Q: The target is a cupin domain-containing protein from Burkholderiales: MTAIARNVISHATLPLAELPGITHRTLAGHEHGLTQLSIWKQTLAPGASTPPHSHDTEEVVLCHAGRGEVHLDGQVHRFGPASSVLLPRDVPHQIFNVGDEPMEITGVFPAAPVGVFDLEAKPMQLPW

The starting design is an 82-residue minibinder: MSRREEVRREFSRALSRLGAEMMYSGNFEEEIEELIERFRERYREAFGEDSEEARDEIRLLERIRRNHVRLARWLEEQRRRR

How does it sit?

A: Nothing here has been assayed; structures and binding effects are all predictions. Binder helix 1 lies against the target's strands at Glu69, His71, Arg78 and Phe96. The following binder loop covers target Pro52, while helix 3 runs along the target's loops around Pro20 and from Pro46 to Pro51.

Q: Binder Met23, in that loop, rests on target Pro52. Is M23F expected to enhance or reduce affinity?

A: It is expected to enhance it, and becomes the running best. Phe23 covers both target Pro51 and Pro52, probably because a flat aromatic face suits proline rings. Hydrogen bonds to target His71 and Ser49 are lost along the way.

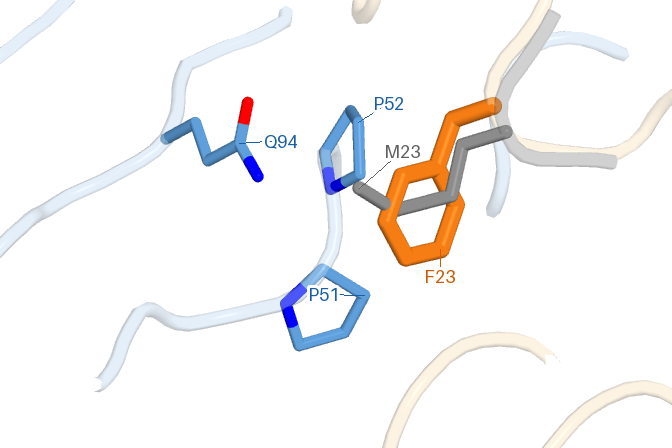
M23F beside target Pro51 and Pro52, with the old side chain gray, the new one orange and target residues blue. These views use one predicted model apiece and draw its polar contacts as dashes; only those that persist from model to model count as bonds in the text.

Q: Binder Ser16, in helix 1, lies against target His71. Should S16Y count as a gain-of-binding mutant?

A: No, it is predicted to lose binding, so Ser16 stays. Tyr16 keeps that contact and hydrogen-bonds to the backbone of target Gly74, but its bulk may keep the helix from settling.

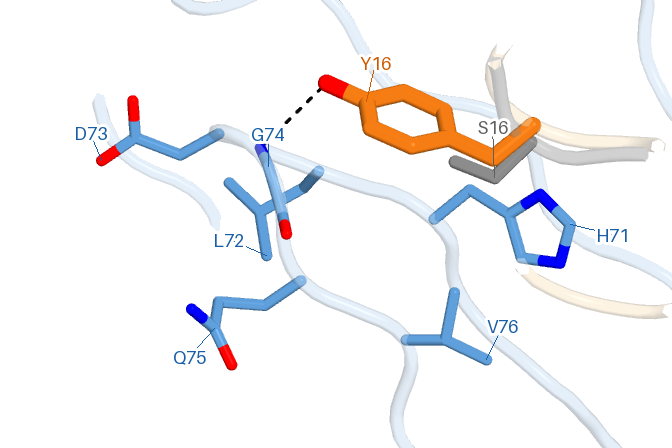
S16Y near target His71, Gly74 and Val76.

Q: Binder Ala14, also in helix 1, has no lasting target contact. Is A14L worth synthesizing for tighter binding?

A: No, it is predicted to bind far worse. Leu14 finds no target partner either, so contacts don't explain this; it may crowd the binder's own fold.

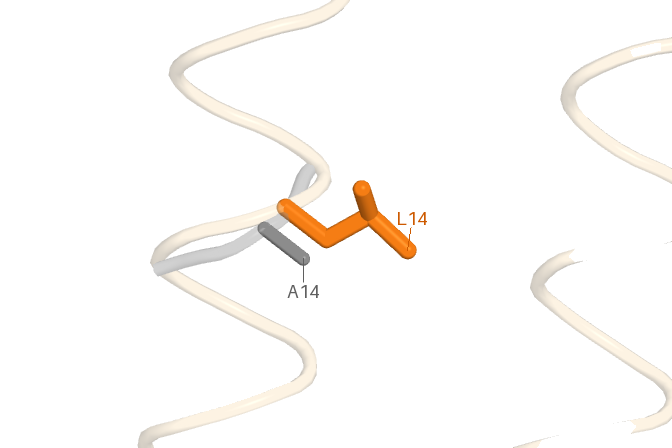
A14L, with no target residue close enough to draw.

Q: Binder Phe47, in helix 2, is also off the interface. What's the verdict on F47L?

A: Favorable: stronger predicted binding, and the swap joins the running best. Leu47 stays clear of the target, and binder Arg9 comes near the like-charged target Arg78. Neither accounts for the gain.

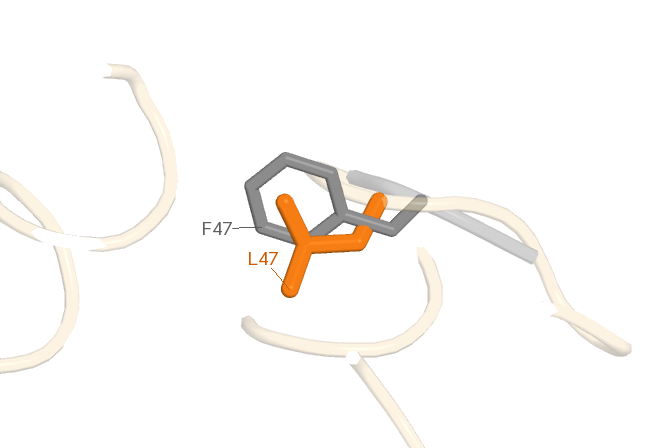
F47L, with no target residue within drawing range.

Q: Binder Leu60, in helix 3, now leans on target Val98. Should L60K raise or lower affinity?

A: Neither, by prediction, so Leu60 stays. Lys60 only grazes target Val98 and Asp100, suggesting that this hydrophobic contact contributes little.

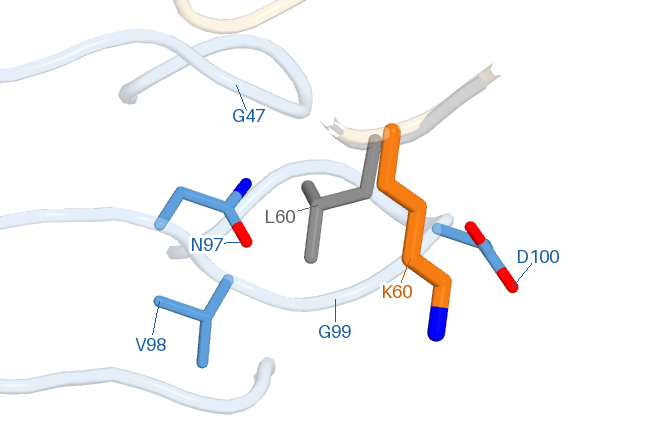
L60K near target Val98 and Asp100.

Q: Binder Leu71, in helix 3, nestles among target Leu19, Pro20, Thr50 and Pro51. Does L71D gain binding?

A: No, the predicted loss is large. The mutant has no reliable placement, so its contacts are unknown. Burying a carboxylate in this mostly nonpolar patch is probably costly.

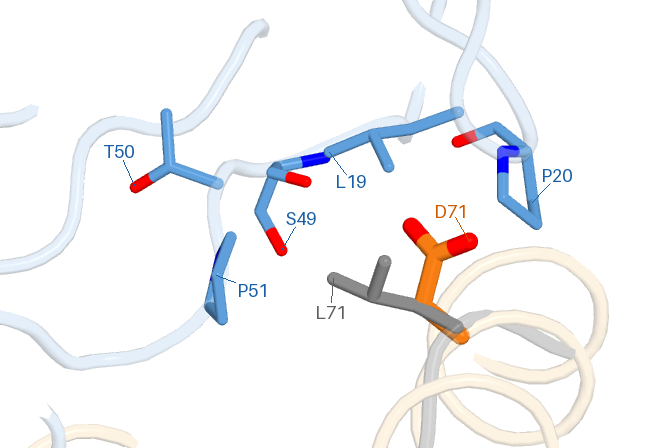
L71D laid onto the earlier design's pose, near target Leu19, Pro20 and Pro51.

Q: Binder Phe23 covers target Pro51 and Pro52, and binder Arg70, in helix 3, touches target Pro20. Is F23A with R70A worth making?

A: No, it is expected to bind worse. Ala70 keeps its contact, but Ala23 meets target Leu119 instead of the prolines, and binder Tyr24 loses its hydrogen bond to the target Pro52 backbone. Uncovering the prolines is a plausible cause, though neither swap is isolated.

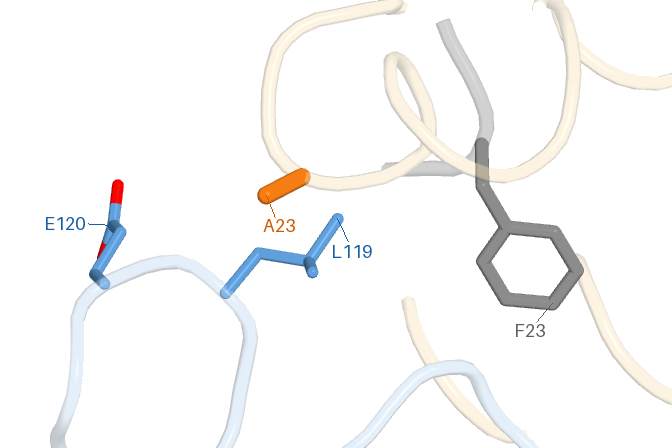
F23A near target Leu119 and Glu120, with the old binder laid onto the new pose.

Q: Binder Ala20, in helix 1, just brushes target Leu119, and binder Arg70 still touches target Pro20. What's the verdict on A20M with R70A?

A: Favorable: modelled binding is stronger, and both enter the running best. Met20 reaches target Pro52, His71, Pro92 and His93, while Ala70 retains target Pro20. Binder Asn67 gains hydrogen bonds to the target backbone at Pro20 and Ser49. Flexible methionine plausibly fills an empty hollow, but the credit belongs to the pair.

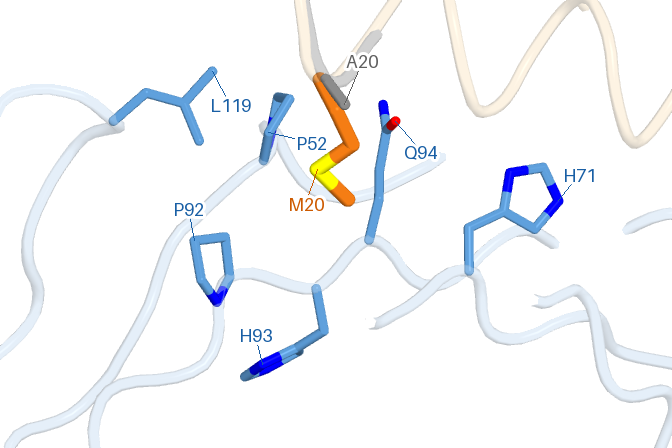
A20M among target Pro52, His71, Pro92 and His93.

Q: Binder Ser12, in helix 1, hydrogen-bonds to target Glu69 and touches target Val76. Is S12L expected to enhance or reduce affinity?

A: It is expected to reduce it sharply. Leu12 only skims target Glu69, His71 and Val98, and binder Glu5 loses its salt bridge to target Arg78. Leucine cannot replace the hydroxyl's hydrogen bond and may push this end of the helix away.

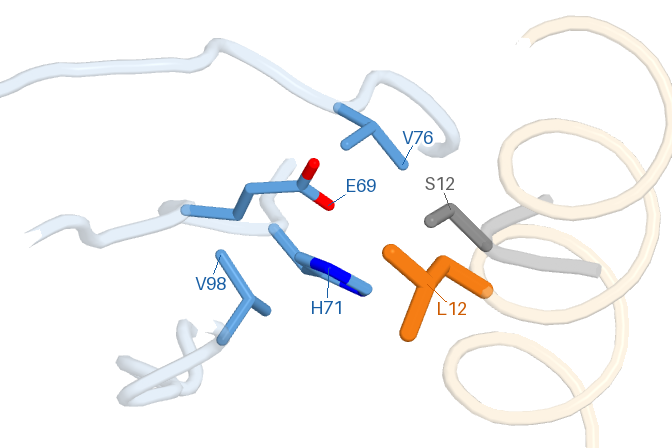
S12L near target Glu69, His71 and Val76.

Q: Back at binder Ser16, against target His71, is S16I a gain-of-binding mutant?

A: No, computed binding falls steeply. Ile16 touches target His71, Gly74, Gln75 and Val76. As with tyrosine, the added contacts may reflect crowding, here from a side chain that branches close to the backbone.

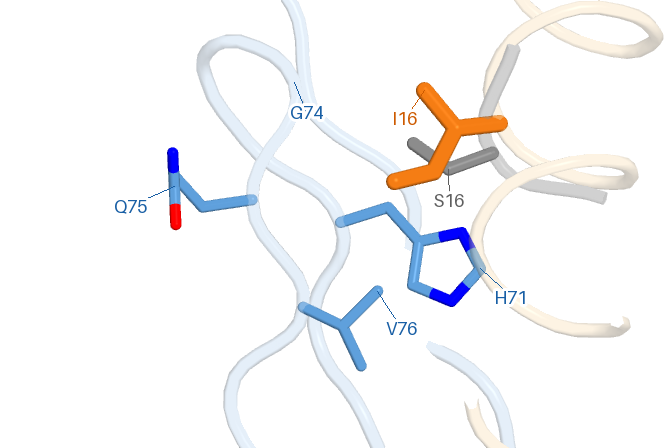
S16I beside target His71, Gly74, Gln75 and Val76.

Q: Binder Trp74, in helix 3, lies over target Leu19, Pro20 and Pro127. Is W74M worth synthesizing?

A: Probably not; predicted binding looks unchanged, and Trp74 stays. Met74 gives up target Pro127 but keeps the others, so a smaller hydrophobic side chain seems sufficient.

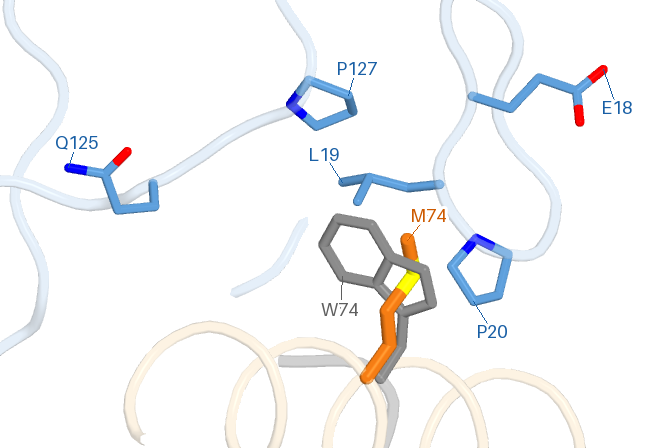
W74M near target Leu19, Pro20 and Pro127.

Q: Binder Leu71 currently sits between target Leu19 and Pro51. What's the verdict on L71Y?

A: Indifferent: no real predicted change, so Leu71 remains. Tyr71 touches target Leu19, Pro20 and Pro51 and hydrogen-bonds to the target Ser49 backbone. Losses elsewhere, including binder His68's hydrogen bond to target Gln94, may cancel the benefit.

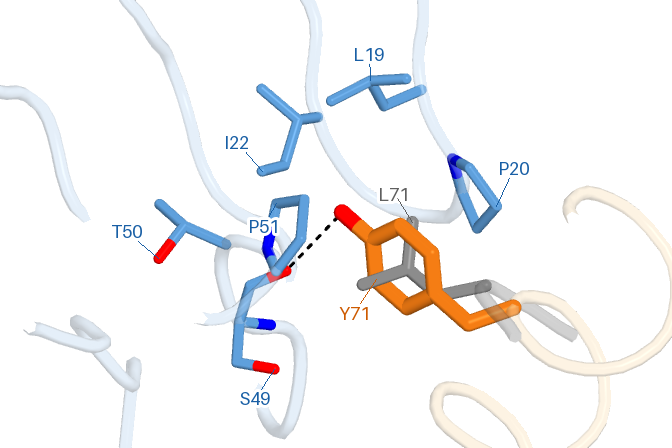
L71Y among target Leu19, Pro20, Ser49 and Pro51.

Q: Would S16D, at the binder serine touching target His71, enhance or reduce affinity?

A: It is expected to do neither, and isn't carried forward. Asp16 keeps the same contact. Set beside tyrosine and isoleucine, it suggests that this spot accepts small polar residues.

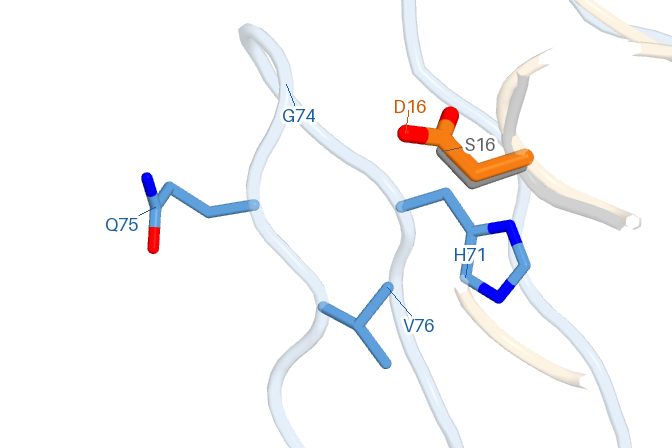
S16D near target His71 and Val76.

Q: In binder helix 3, Leu60 touches target Val98, and Leu75 touches target Pro51 and Met124. Does L60Y with L75A gain binding?

A: No, the pair is predicted to be neutral, and neither is kept. Tyr60 still meets target Val98, while Ala75 loses touch with the target. Binder Trp74 picks up target Met124 and Leu126, perhaps compensating.

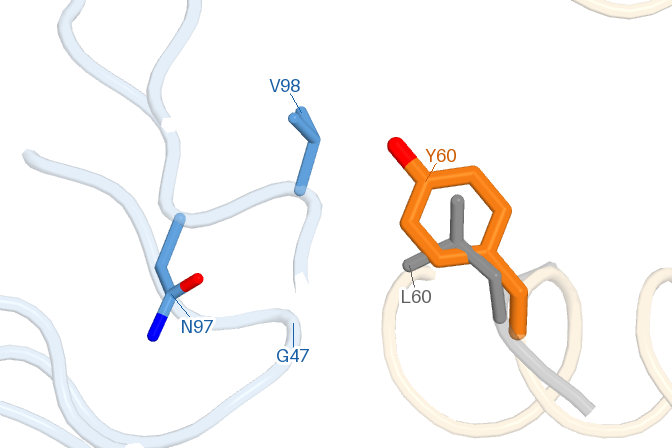
L60Y near target Gly47, Asn97 and Val98.

Q: Binder Arg63 rests on target Pro46 and forms a salt bridge with target Asp100. Is R63P worth making?

A: No, it is predicted to bind worse. Pro63 scarcely reaches target Pro46 and Gly47, and the salt bridge is gone. Lacking a backbone amide hydrogen, proline may also distort helix 3, where binder Asn67 loses its bond to target Pro20.

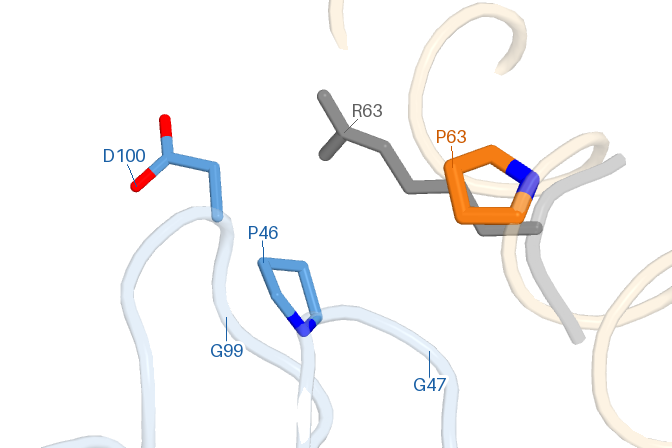
R63P near target Pro46, Gly47 and Asp100.

Q: Binder Leu15, in helix 1, sits against target His71 and Phe96. What's the verdict on L15Y?

A: Unfavorable: much weaker predicted binding. Tyr15 retains only target Phe96, while binder Phe23 loses target Pro51 and binder Tyr24 loses target Pro52. The larger side chain may shift the binder enough to unseat its loop.

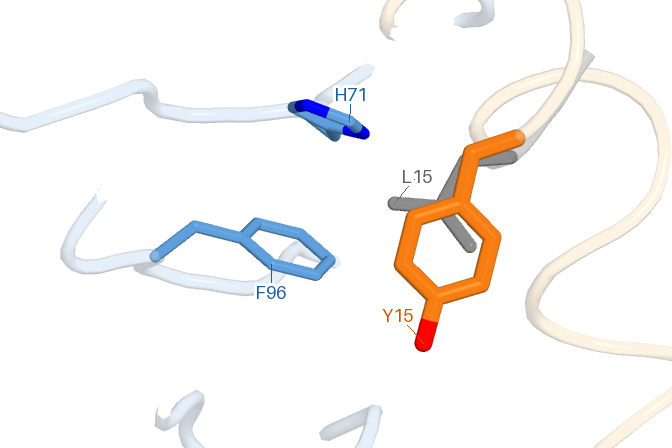
L15Y beside target His71 and Phe96.

Q: Binder Ser12 has its hydrogen bond to target Glu69 and contact with target Val76. Should S12K raise or lower affinity?

A: It is expected to lower it. Lys12 keeps both neighbors and forms a salt bridge with the glutamate, yet the bridge from binder Glu5 to target Arg78 breaks, as with leucine. Charge pairing may only partly offset the extra size.

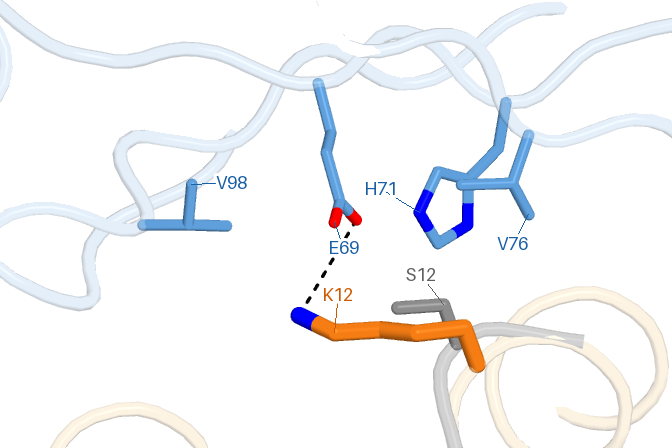
S12K near target Glu69 and Val76.

Q: Binder Gly19, in helix 1, lightly touches target Pro52, Gln94 and Leu119, while binder Phe23 covers target Pro51 and Pro52. Is G19F with F23A a gain-of-binding mutant?

A: No, it is predicted to lose heavily. Phe19 meets target Pro52 and Gln94, Ala23 hardly reaches target Leu119, and binder Met20 comes off target Pro52. The relocated ring apparently cannot stand in for the original, though either swap could drive the loss.

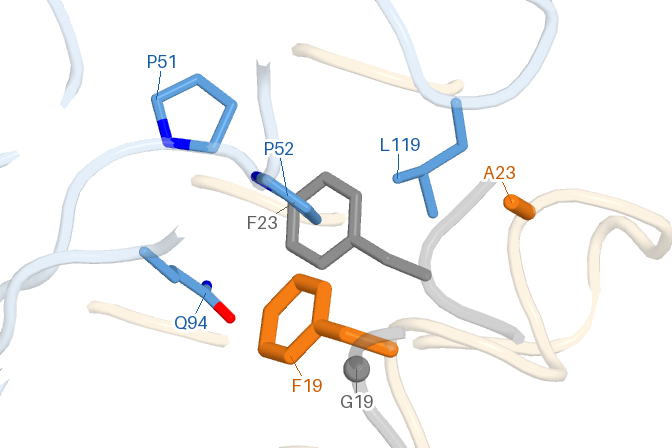
G19F and F23A near target Pro51, Pro52, Gln94 and Leu119.

Q: Is F23R, at that same binder ring over target Pro51 and Pro52, worth synthesizing?

A: No, it is expected to bind far worse. Arg23 leaves the prolines to lie against target Leu119 and hydrogen-bond to its backbone. A flexible, charged side chain seems a poor substitute for aromatic cover.

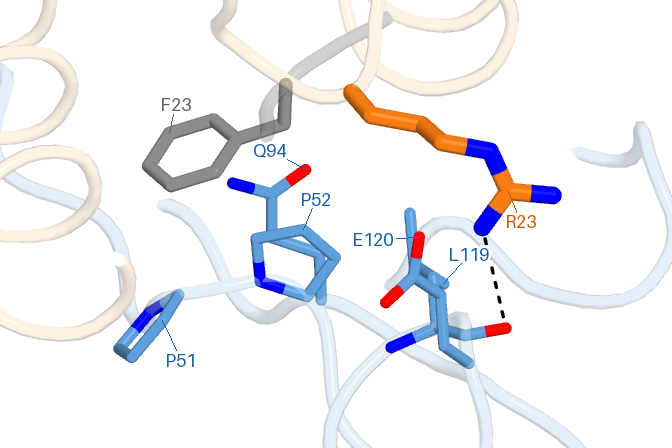
F23R near target Pro51, Pro52 and Leu119.

Q: Which design comes out best overall?

A: The one carrying M23F, F47L, A20M and R70A, with a confidently modelled interface and far better predicted binding than the start: MSRREEVRREFSRALSRLGMEMFYSGNFEEEIEELIERFRERYREALGEDSEEARDEIRLLERIRRNHVALARWLEEQRRRR

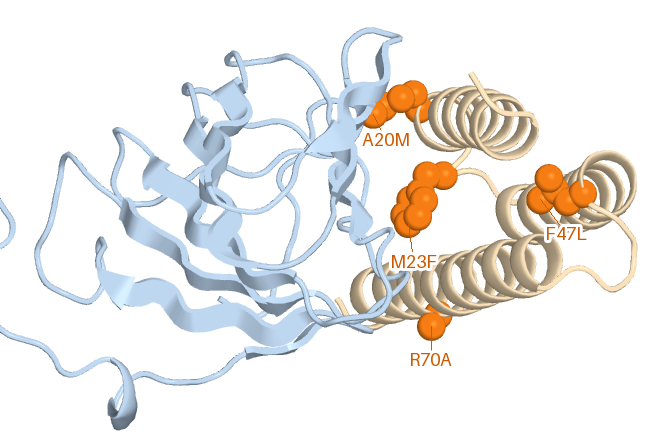
The whole final complex, with the target pale blue, the binder pale orange and side chains that differ from the start as orange spheres.

Q: What does this target want from a binder?

A: The predictions favor nonpolar cover for its proline-bearing loops: binder Phe23 over target Pro51 and Pro52, and leucine or tyrosine at binder position 71 against target Leu19 and Pro51. Binder Met20, favored together with Ala70, extends that cover toward target Pro92. Along the target's strands, they favor binder Leu15, Ser12 and a small polar residue at 16. Binder Glu5 and Arg63 supply salt bridges, and Tyr24, Asn67 and His68 supply hydrogen bonds, though of these only Arg63 is varied. Binder positions 60, 74 and 75 appear more forgiving.

On the binder, the predictions argue against bulk at 12 and 16, tyrosine at 15, losing the ring at 23, proline at 63 and aspartate at 71. Even away from the interface they have preferences, favoring binder Ala14 over leucine and Leu47 over phenylalanine.